The binder covered a patch of a DUF192 domain-containing protein from unclassified Chlamydiota, made up of a short stretch of helix, several strands and an arginine-bearing loop. The structures and binding effects described here were predicted from computer models, not measured.

Target: MYRSIFFLAFSFAFATQIQVGNEILTVEIAKTHETRAEGLMGREYLADGHGMLFIYEKEQRLVFWMKNTLIPLSIAFFDANKTCINVLDMELPIGKTLIRYRSTAPALYALEVPLGWFEKHGIDRGTKFTFLDQTNPIE

Starting minibinder: NEAEFTEEERRQFDVFKRAALKYAKERGLDLTEQDIETIASVMVELGYSEDKVDEAAEIAIEVLAEAKAKGLTDKEFLARLSKALEEFAKQ

The two are predicted to dock like this:
Amino acid sequence: MYRSIFFLAFSFAFATQIQVGNEILTVEIAKTHETRAEGLMGREYLADGHGMLFIYEKEQRLVFWMKNTLIPLSIAFFDANKTCINVLDMELPIGKTLIRYRSTAPALYALEVPLGWFEKHGIDRGTKFTFLDQTNPIE
Amino acid sequence: NEAEFTEEERRQFDVFKRAALKYAKERGLDLTEQDIETIASVMVELGYSEDKVDEAAEIAIEVLAEAKAKGLTDKEFLARLSKALEEFAKQ
Repeated sequence: MYRSIFFLAFSFAFATQIQVGNEILTVEIAKTHETRAEGLMGREYLADGHGMLFIYEKEQRLVFWMKNTLIPLSIAFFDANKTCINVLDMELPIGKTLIRYRSTAPALYALEVPLGWFEKHGIDRGTKFTFLDQTNPIE
Repeated sequence: NEAEFTEEERRQFDVFKRAALKYAKERGLDLTEQDIETIASVMVELGYSEDKVDEAAEIAIEVLAEAKAKGLTDKEFLARLSKALEEFAKQ
């Protein structure tokens, strides 16, 4: 009688916490080709202290852009030791031109946050991040 | 978000990137890797014929050199770069 219809989709945001330098950041995870390509497309808002962590299986030079992205972002690239390689500010596109934002060395992670967040918190080359929640349901 | 490119798009981008690096070196400018990526991104969008690539790269490097000398913001630099390259593309 009482059916699974009441279990329909209270979608929990799958968020994990990372520590970047001295800051705690709540991140969505993008670890599939599809989720990495989508990223933060179409988002009209990203709260301070929130971001998206892109995870790869193998270190490689990463290239990012602001395709279909409505909010200005900053990006940090991290190597396999979770050490920041470089940080770039990504303004909203002007016209149709998509600027390519590249890691300066092979990276295993990329982290997108609201524009200026890294500078505000003194996060740059050499800063490390760590996962604070190892039970992240990333699929 | 992660950028996706065909092999031809990567090859064409590398042509513009190499041209920009050549003129940056000739001018003796101390540029970041991202400066070159930004210039090449605008150049590839405009799609110069092979015979115009070198001159477009030179124009782009001059715009960047002036932007750095004047302390322009990234937004101001990008606007000037786009305008100069669009005007050259019309020739």

The binder's N-terminal loop made backbone hydrogen bonds with the target strand at V63 and W65. Its first, second and fourth helices gathered around the target loop from I94 to R102. Each trial altered the incumbent, the best design up to that point, and was compared with it.

Trial 1 made the change R10->D in the first helix, where the arginine had no stable partner on the target. This was predicted to boost binding, and the design became the incumbent. D10 formed a salt bridge with target R100, so replacing a positive charge with a negative one probably suited this basic patch.

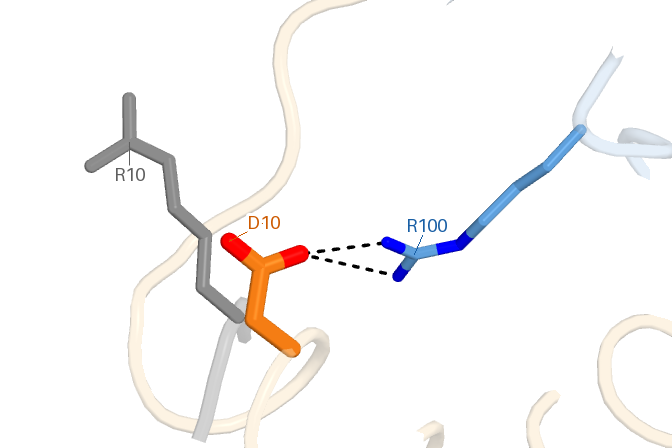
R10->D beside target R100, with the old side chain in gray, the new one in orange and target residues in blue. Throughout, dashed lines are the polar contacts of just the one model drawn; a bond that most other predictions lack is treated as absent in the text.

Trial 2 tested F5->H in the N-terminal loop, where the phenylalanine rested against target W65 and R100. The change was expected to hurt. The binder shifted, H5 lay against target V63 instead, and binder D10 and F13 lost their contacts with target R100. Histidine may have been too polar for this spot.

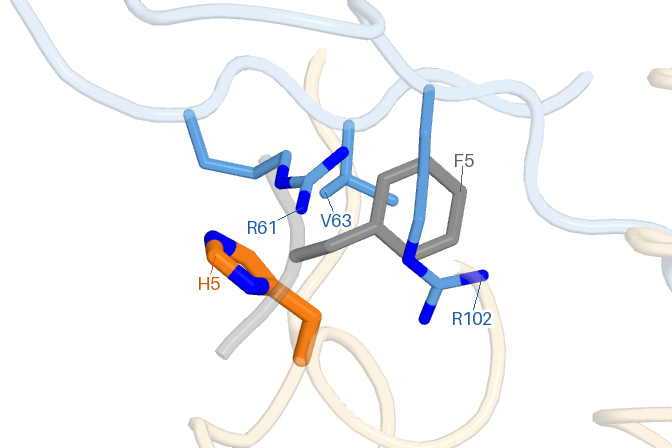
F5->H with target R61, V63 and R102, the old binder laid onto the new pose.

Trial 3 paired F13->W in the first helix with E45->L in the second. F13 had touched target R100, and E45 target K96 and T97. Predicted binding diminished sharply. W13 lay against target R102, L45 only grazed the loop, and the bridge from D10 to target R100 disappeared. Removing an acid near basic residues may have been costly, though neither change was isolated.

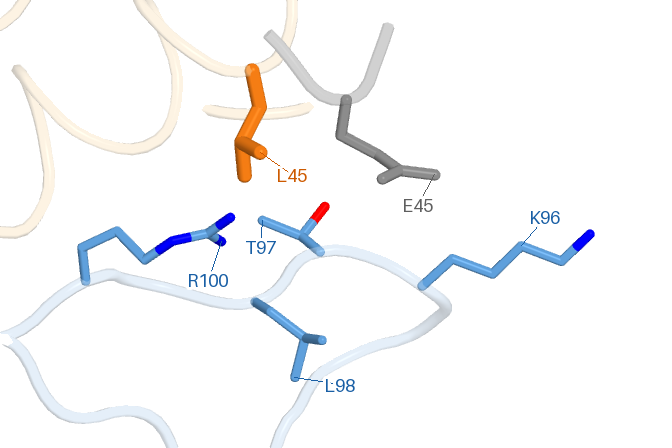
E45->L with target K96, T97, L98 and R100.

Trial 4 combined A3->E with L78->K. A3 sat against target V63, F64 and W65, while L78, in the fourth helix, met target I94 and I99. The pair was expected to hurt badly. E3 kept its backbone bond but lost target F64, and K78 left target I94 while hydrogen bonding to the backbone of D89. Both put charge against hydrophobic surface, so either could have been responsible.

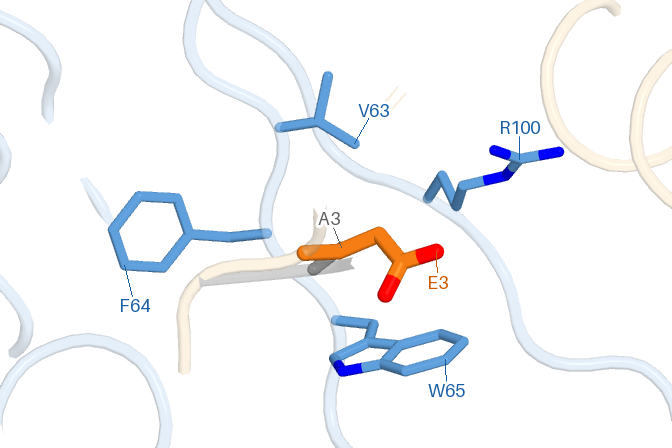
A3->E with target V63, F64, W65 and R100.

In trial 5 the changes were N1->S and F5->L. N1 had nestled against target A37, E38 and M41, and F5 against W65 and R100. A large drop in binding was predicted. S1 kept the hydrogen bonds but lost the packing, L5 touched target V63, and F13 came off target R100. The two smaller side chains may together have left this end loosely seated.

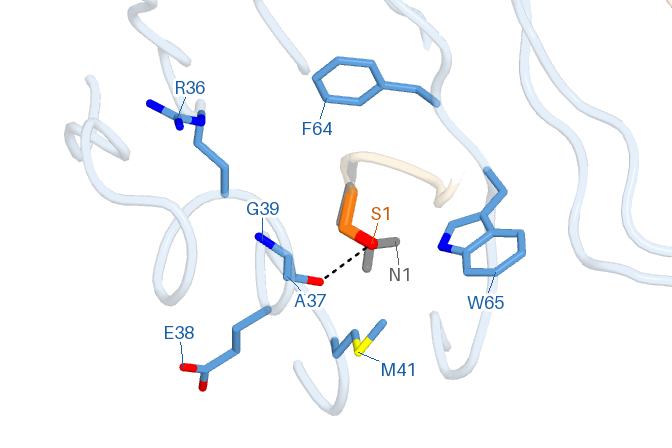
N1->S with target A37, E38, M41 and W65.

Trial 6 introduced A3->S and E4->Y, replacing the alanine on the target strand and a glutamate that only brushed target H33 and W65. Together they were expected to hurt. S3 kept the alanine's contacts and the Y4 backbone bonded to target R100, but D10 lost its bridge to that arginine. The lost bridge may have outweighed the new bond.

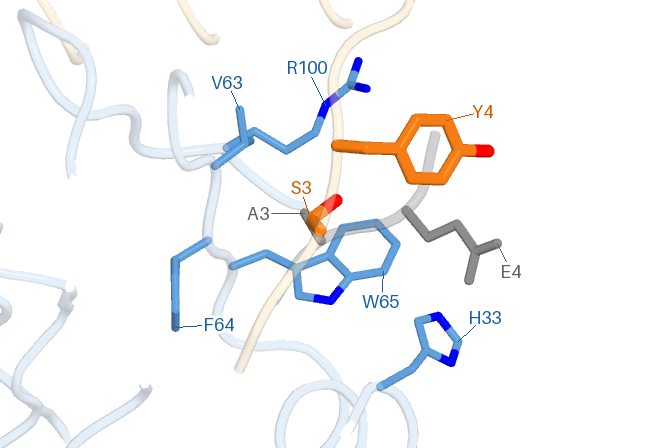
A3->S and E4->Y with target H33, V63, F64, W65 and R100.

Trial 7 brought F13->M and S41->D. F13 leaned on target R100, while S41, in the second helix, touched target I99 and hydrogen bonded to the R100 backbone. This was predicted to diminish binding greatly. Yet those contacts survived, and D41 added a salt bridge with target R100. The contacts did not explain the result, although burying an acid or losing a ring can be costly.

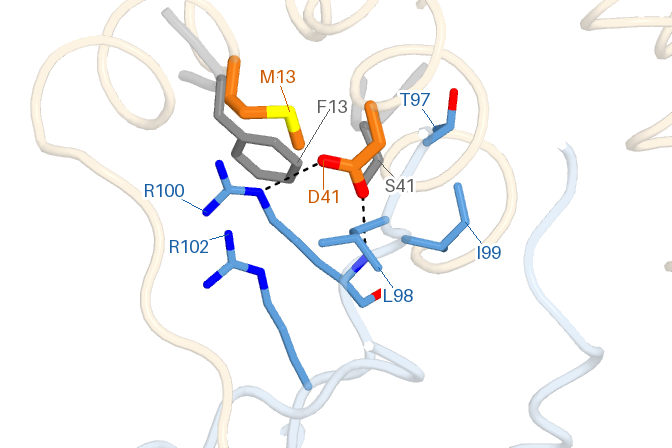
S41->D and F13->M with target I99, R100 and R102.

Trial 8 joined F5->L and F13->W, replacing phenylalanines that both touched target R100, with F5 also meeting W65. The combination was expected to help, and it became the incumbent. L5 lay against target V63 and R100, and W13 spanned R100 and R102, although D10 lost its bridge to R100. A broad indole can stack well with arginines. Each change had earlier appeared in a much poorer design, so its value seemed to depend on its partner.

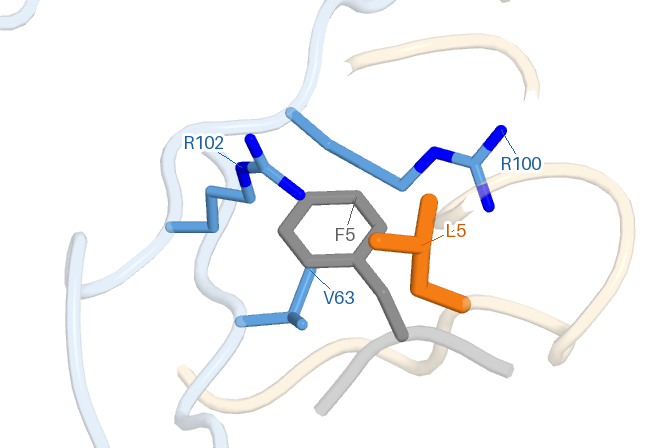
F5->L with target V63, R100 and R102, the old binder laid onto the new pose.

Trial 9 tested N1->G with E37->V. N1 hydrogen bonded to target A37, E38, W65 and K67. E37, in the second helix, touched target L88 and T104 and formed a salt bridge with R102. The model predicted diminished binding. G1 kept only its backbone bonds to target W65 and E112, while V37 lay against target L88, I99 and Y101 without the bridge. Either loss could have mattered.

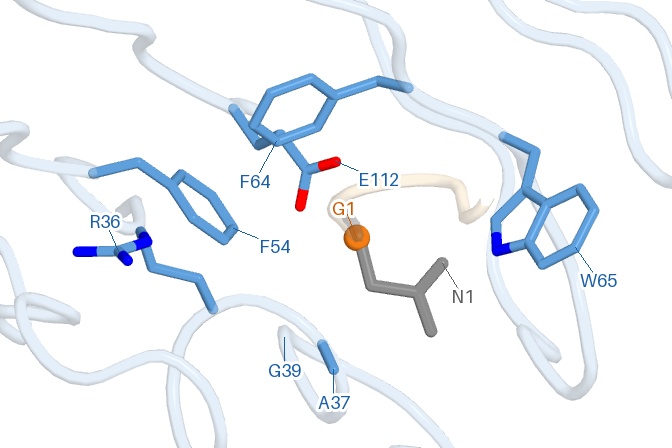
N1->G with target A37, W65 and E112.

Trial 10 made the changes E9->K, D10->E and D74->N. By then E9 was paired with target R100 and D10 with target R61 and R102, while D74 sat near the like charge of target D89. The set was expected to hurt severely. E10 kept its bridges and N74 removed the repulsion, but K9 found no lasting partner. Reversing a charge beside target R100 was the likeliest cause.

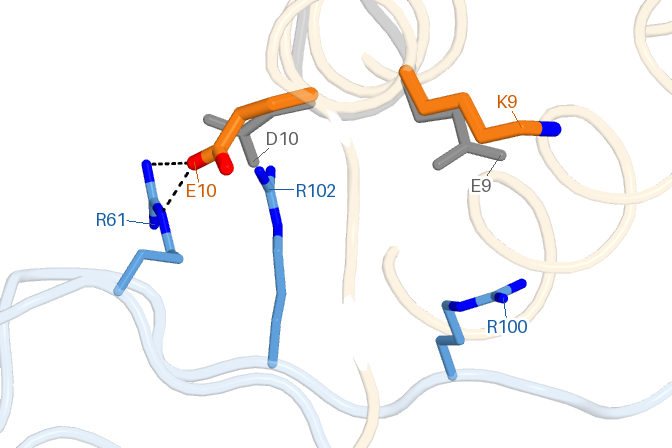
D10->E and E9->K with target R61, R100 and R102.

Trial 11 combined E2->I, E4->I and D14->E. E2 hydrogen bonded to target H33 and Y56 and paired with R36, the E4 backbone bonded to target R100, and D14 paired with target R102. Predicted binding was greatly diminished, and the model could not place the binder reliably. New contacts therefore could not be read, but isoleucine could not have reproduced the polar side-chain bonds of E2.

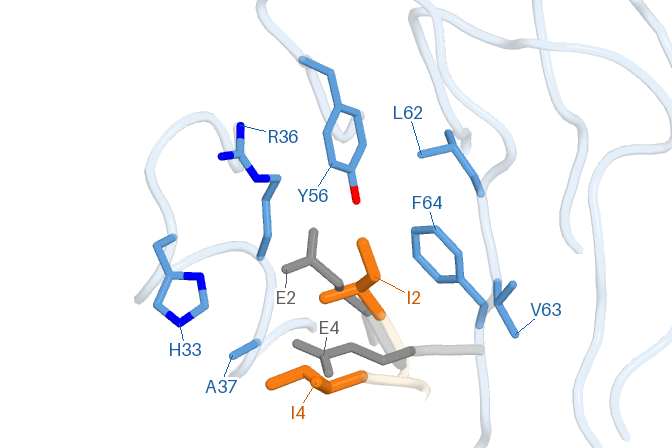
E2->I and E4->I with target H33, R36 and Y56.

Trial 12 applied E37->V alone, removing the glutamate that touched target L88 and T104 and paired with R102. It was expected to hurt. V37 again met target L88, I99 and Y101, which apparently did not repay the lost salt bridge. This change could thus have accounted for the outcome of trial 9.

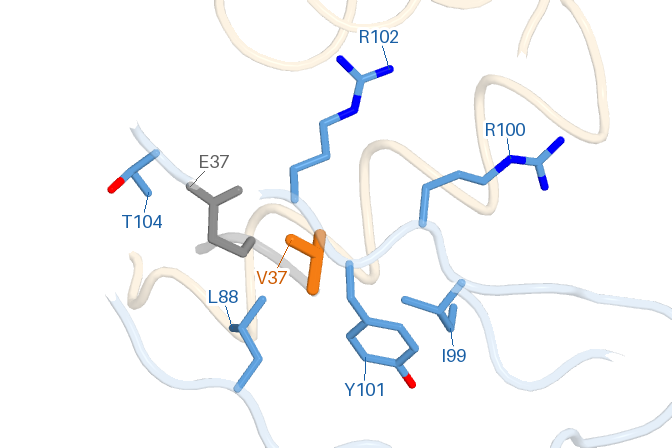
E37->V with target L88, I99, Y101, R102 and T104.

Trial 13 tested E33->D, shortening a second-helix acid paired with target R125. Predicted binding was essentially unchanged, and the incumbent stayed. D33 kept the salt bridge, suggesting that either length could reach.

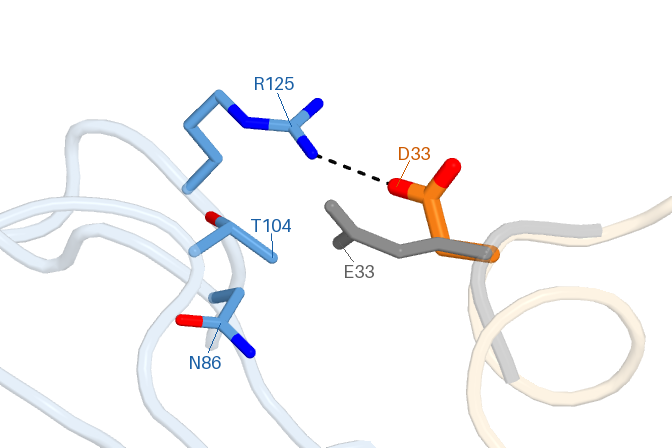
E33->D with target N86, T104 and R125.

Trial 14 introduced N1->G, V53->A and S82->L. N1 held its network around target A37 and W65, while V53 in the third helix and S82 in the fourth had no stable target contacts. These changes were predicted to boost binding, giving a new incumbent. G1 kept its backbone bonds to target W65 and E112, A53 stayed out of contact, and L82 settled against target I94 and T97. That added hydrophobic contact was a plausible cause, though it was never tested alone.

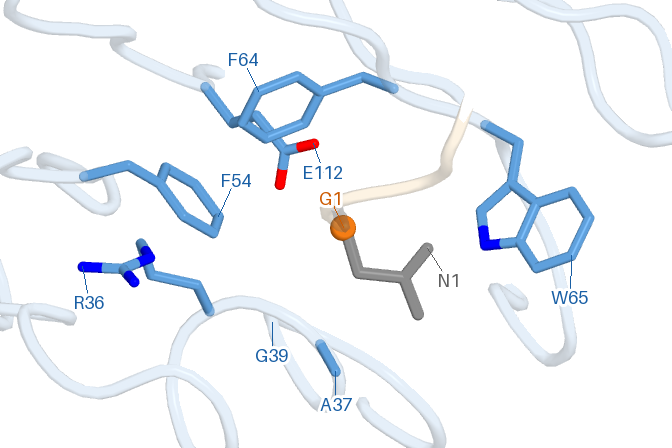
N1->G with target A37, W65 and E112.

In trial 15 the changes were W13->Y, K17->M and A79->F. W13 spanned target R100 and R102, K17 sat near the like charge of target R102, and A79 touched target I94. The set was expected to hurt. Y13 kept target R102 but traded packing on R100 for a bond to its backbone, M17 only grazed R102, and F79 still met I94. The smaller ring may have cost more than relieving the repulsion gained.

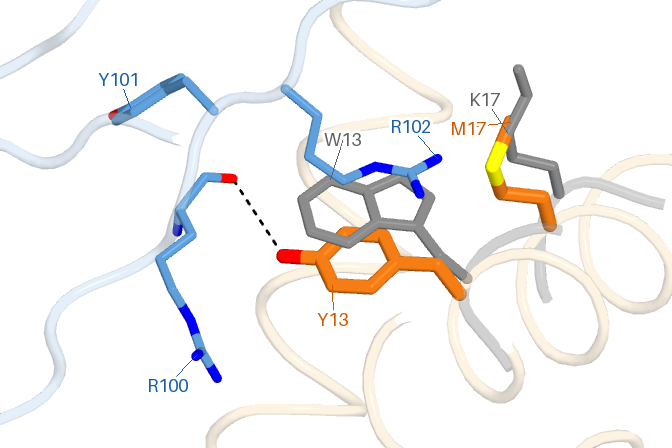
W13->Y and K17->M with target R100, Y101 and R102.

Trial 16 tested V44->I at a second-helix position that hardly reached target R100. It was expected neither to help nor to hurt, and was not kept. I44 was just as marginal, so the extra carbon probably had little to press against.

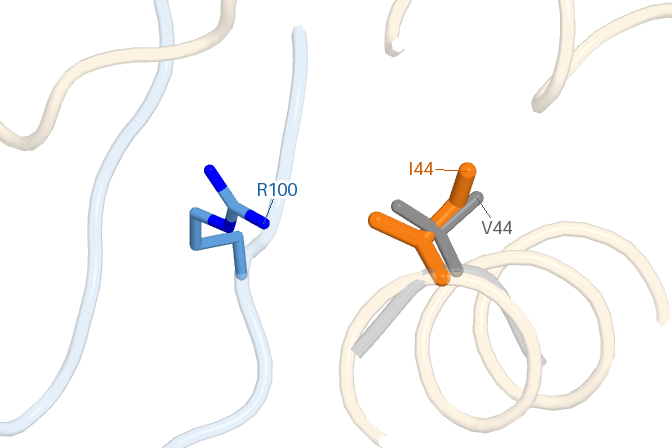
V44->I beside target R100.

Trial 17 combined A3->L, E33->Q and V44->Q. A3 fitted against target V63, F64, W65 and R100, E33 paired with target R125, and V44 skimmed target R100. Predicted binding fell steeply. L3 lost target F64, Q33 exchanged its bridge for contact with target L88 and T104, and Q44 stayed peripheral. Crowding at position 3 or the missing charge could have been responsible.

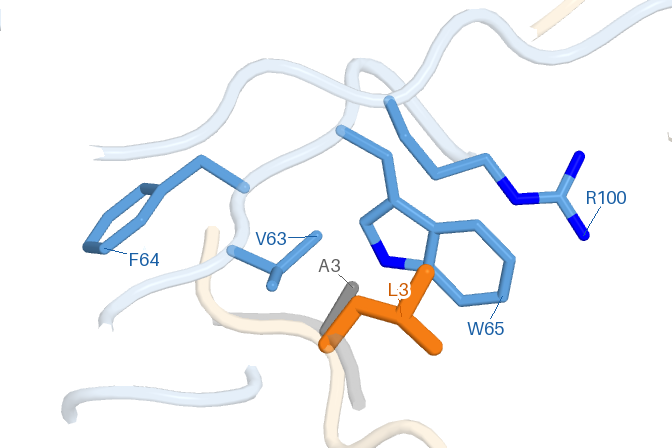
A3->L with target V63, F64, W65 and R100.

The best design came from trial 14 and carried N1->G, F5->L, R10->D, F13->W, V53->A and S82->L. It had a confidently modelled interface and was predicted to bind far better than the start.

Final minibinder: GEAELTEEEDRQWDVFKRAALKYAKERGLDLTEQDIETIASVMVELGYSEDKADEAAEIAIEVLAEAKAKGLTDKEFLARLLKALEEFAKQ

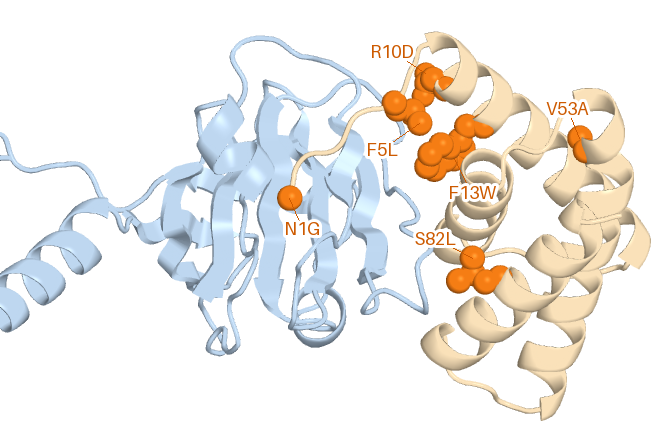
The final complex, with the target in pale blue, the binder in pale orange and side chains that differ from the start as orange spheres.

The predictions favored an N-terminal loop bonded through its backbone to target V63 and W65, with glycine sufficient at binder position 1, glutamate at 2 facing target H33, R36 and Y56, and alanine at 3. They favored acids at binder positions 9, 10, 14, 37 and 45 around target R61, R100 and R102, and either acid at 33 for target R125. Leucine at 5 and tryptophan at 13 did well as a pair over the arginine loop, and leucines at 78 and 82 covered the hydrophobic surface around target I94.

The clearest things to avoid were arginine at binder position 10, histidine at 5 and valine at 37. Designs with a larger residue at 3, isoleucine at 2, lysine at 9 or 78, or aspartate at 41 were also predicted to bind much more weakly, though each of these came with other changes.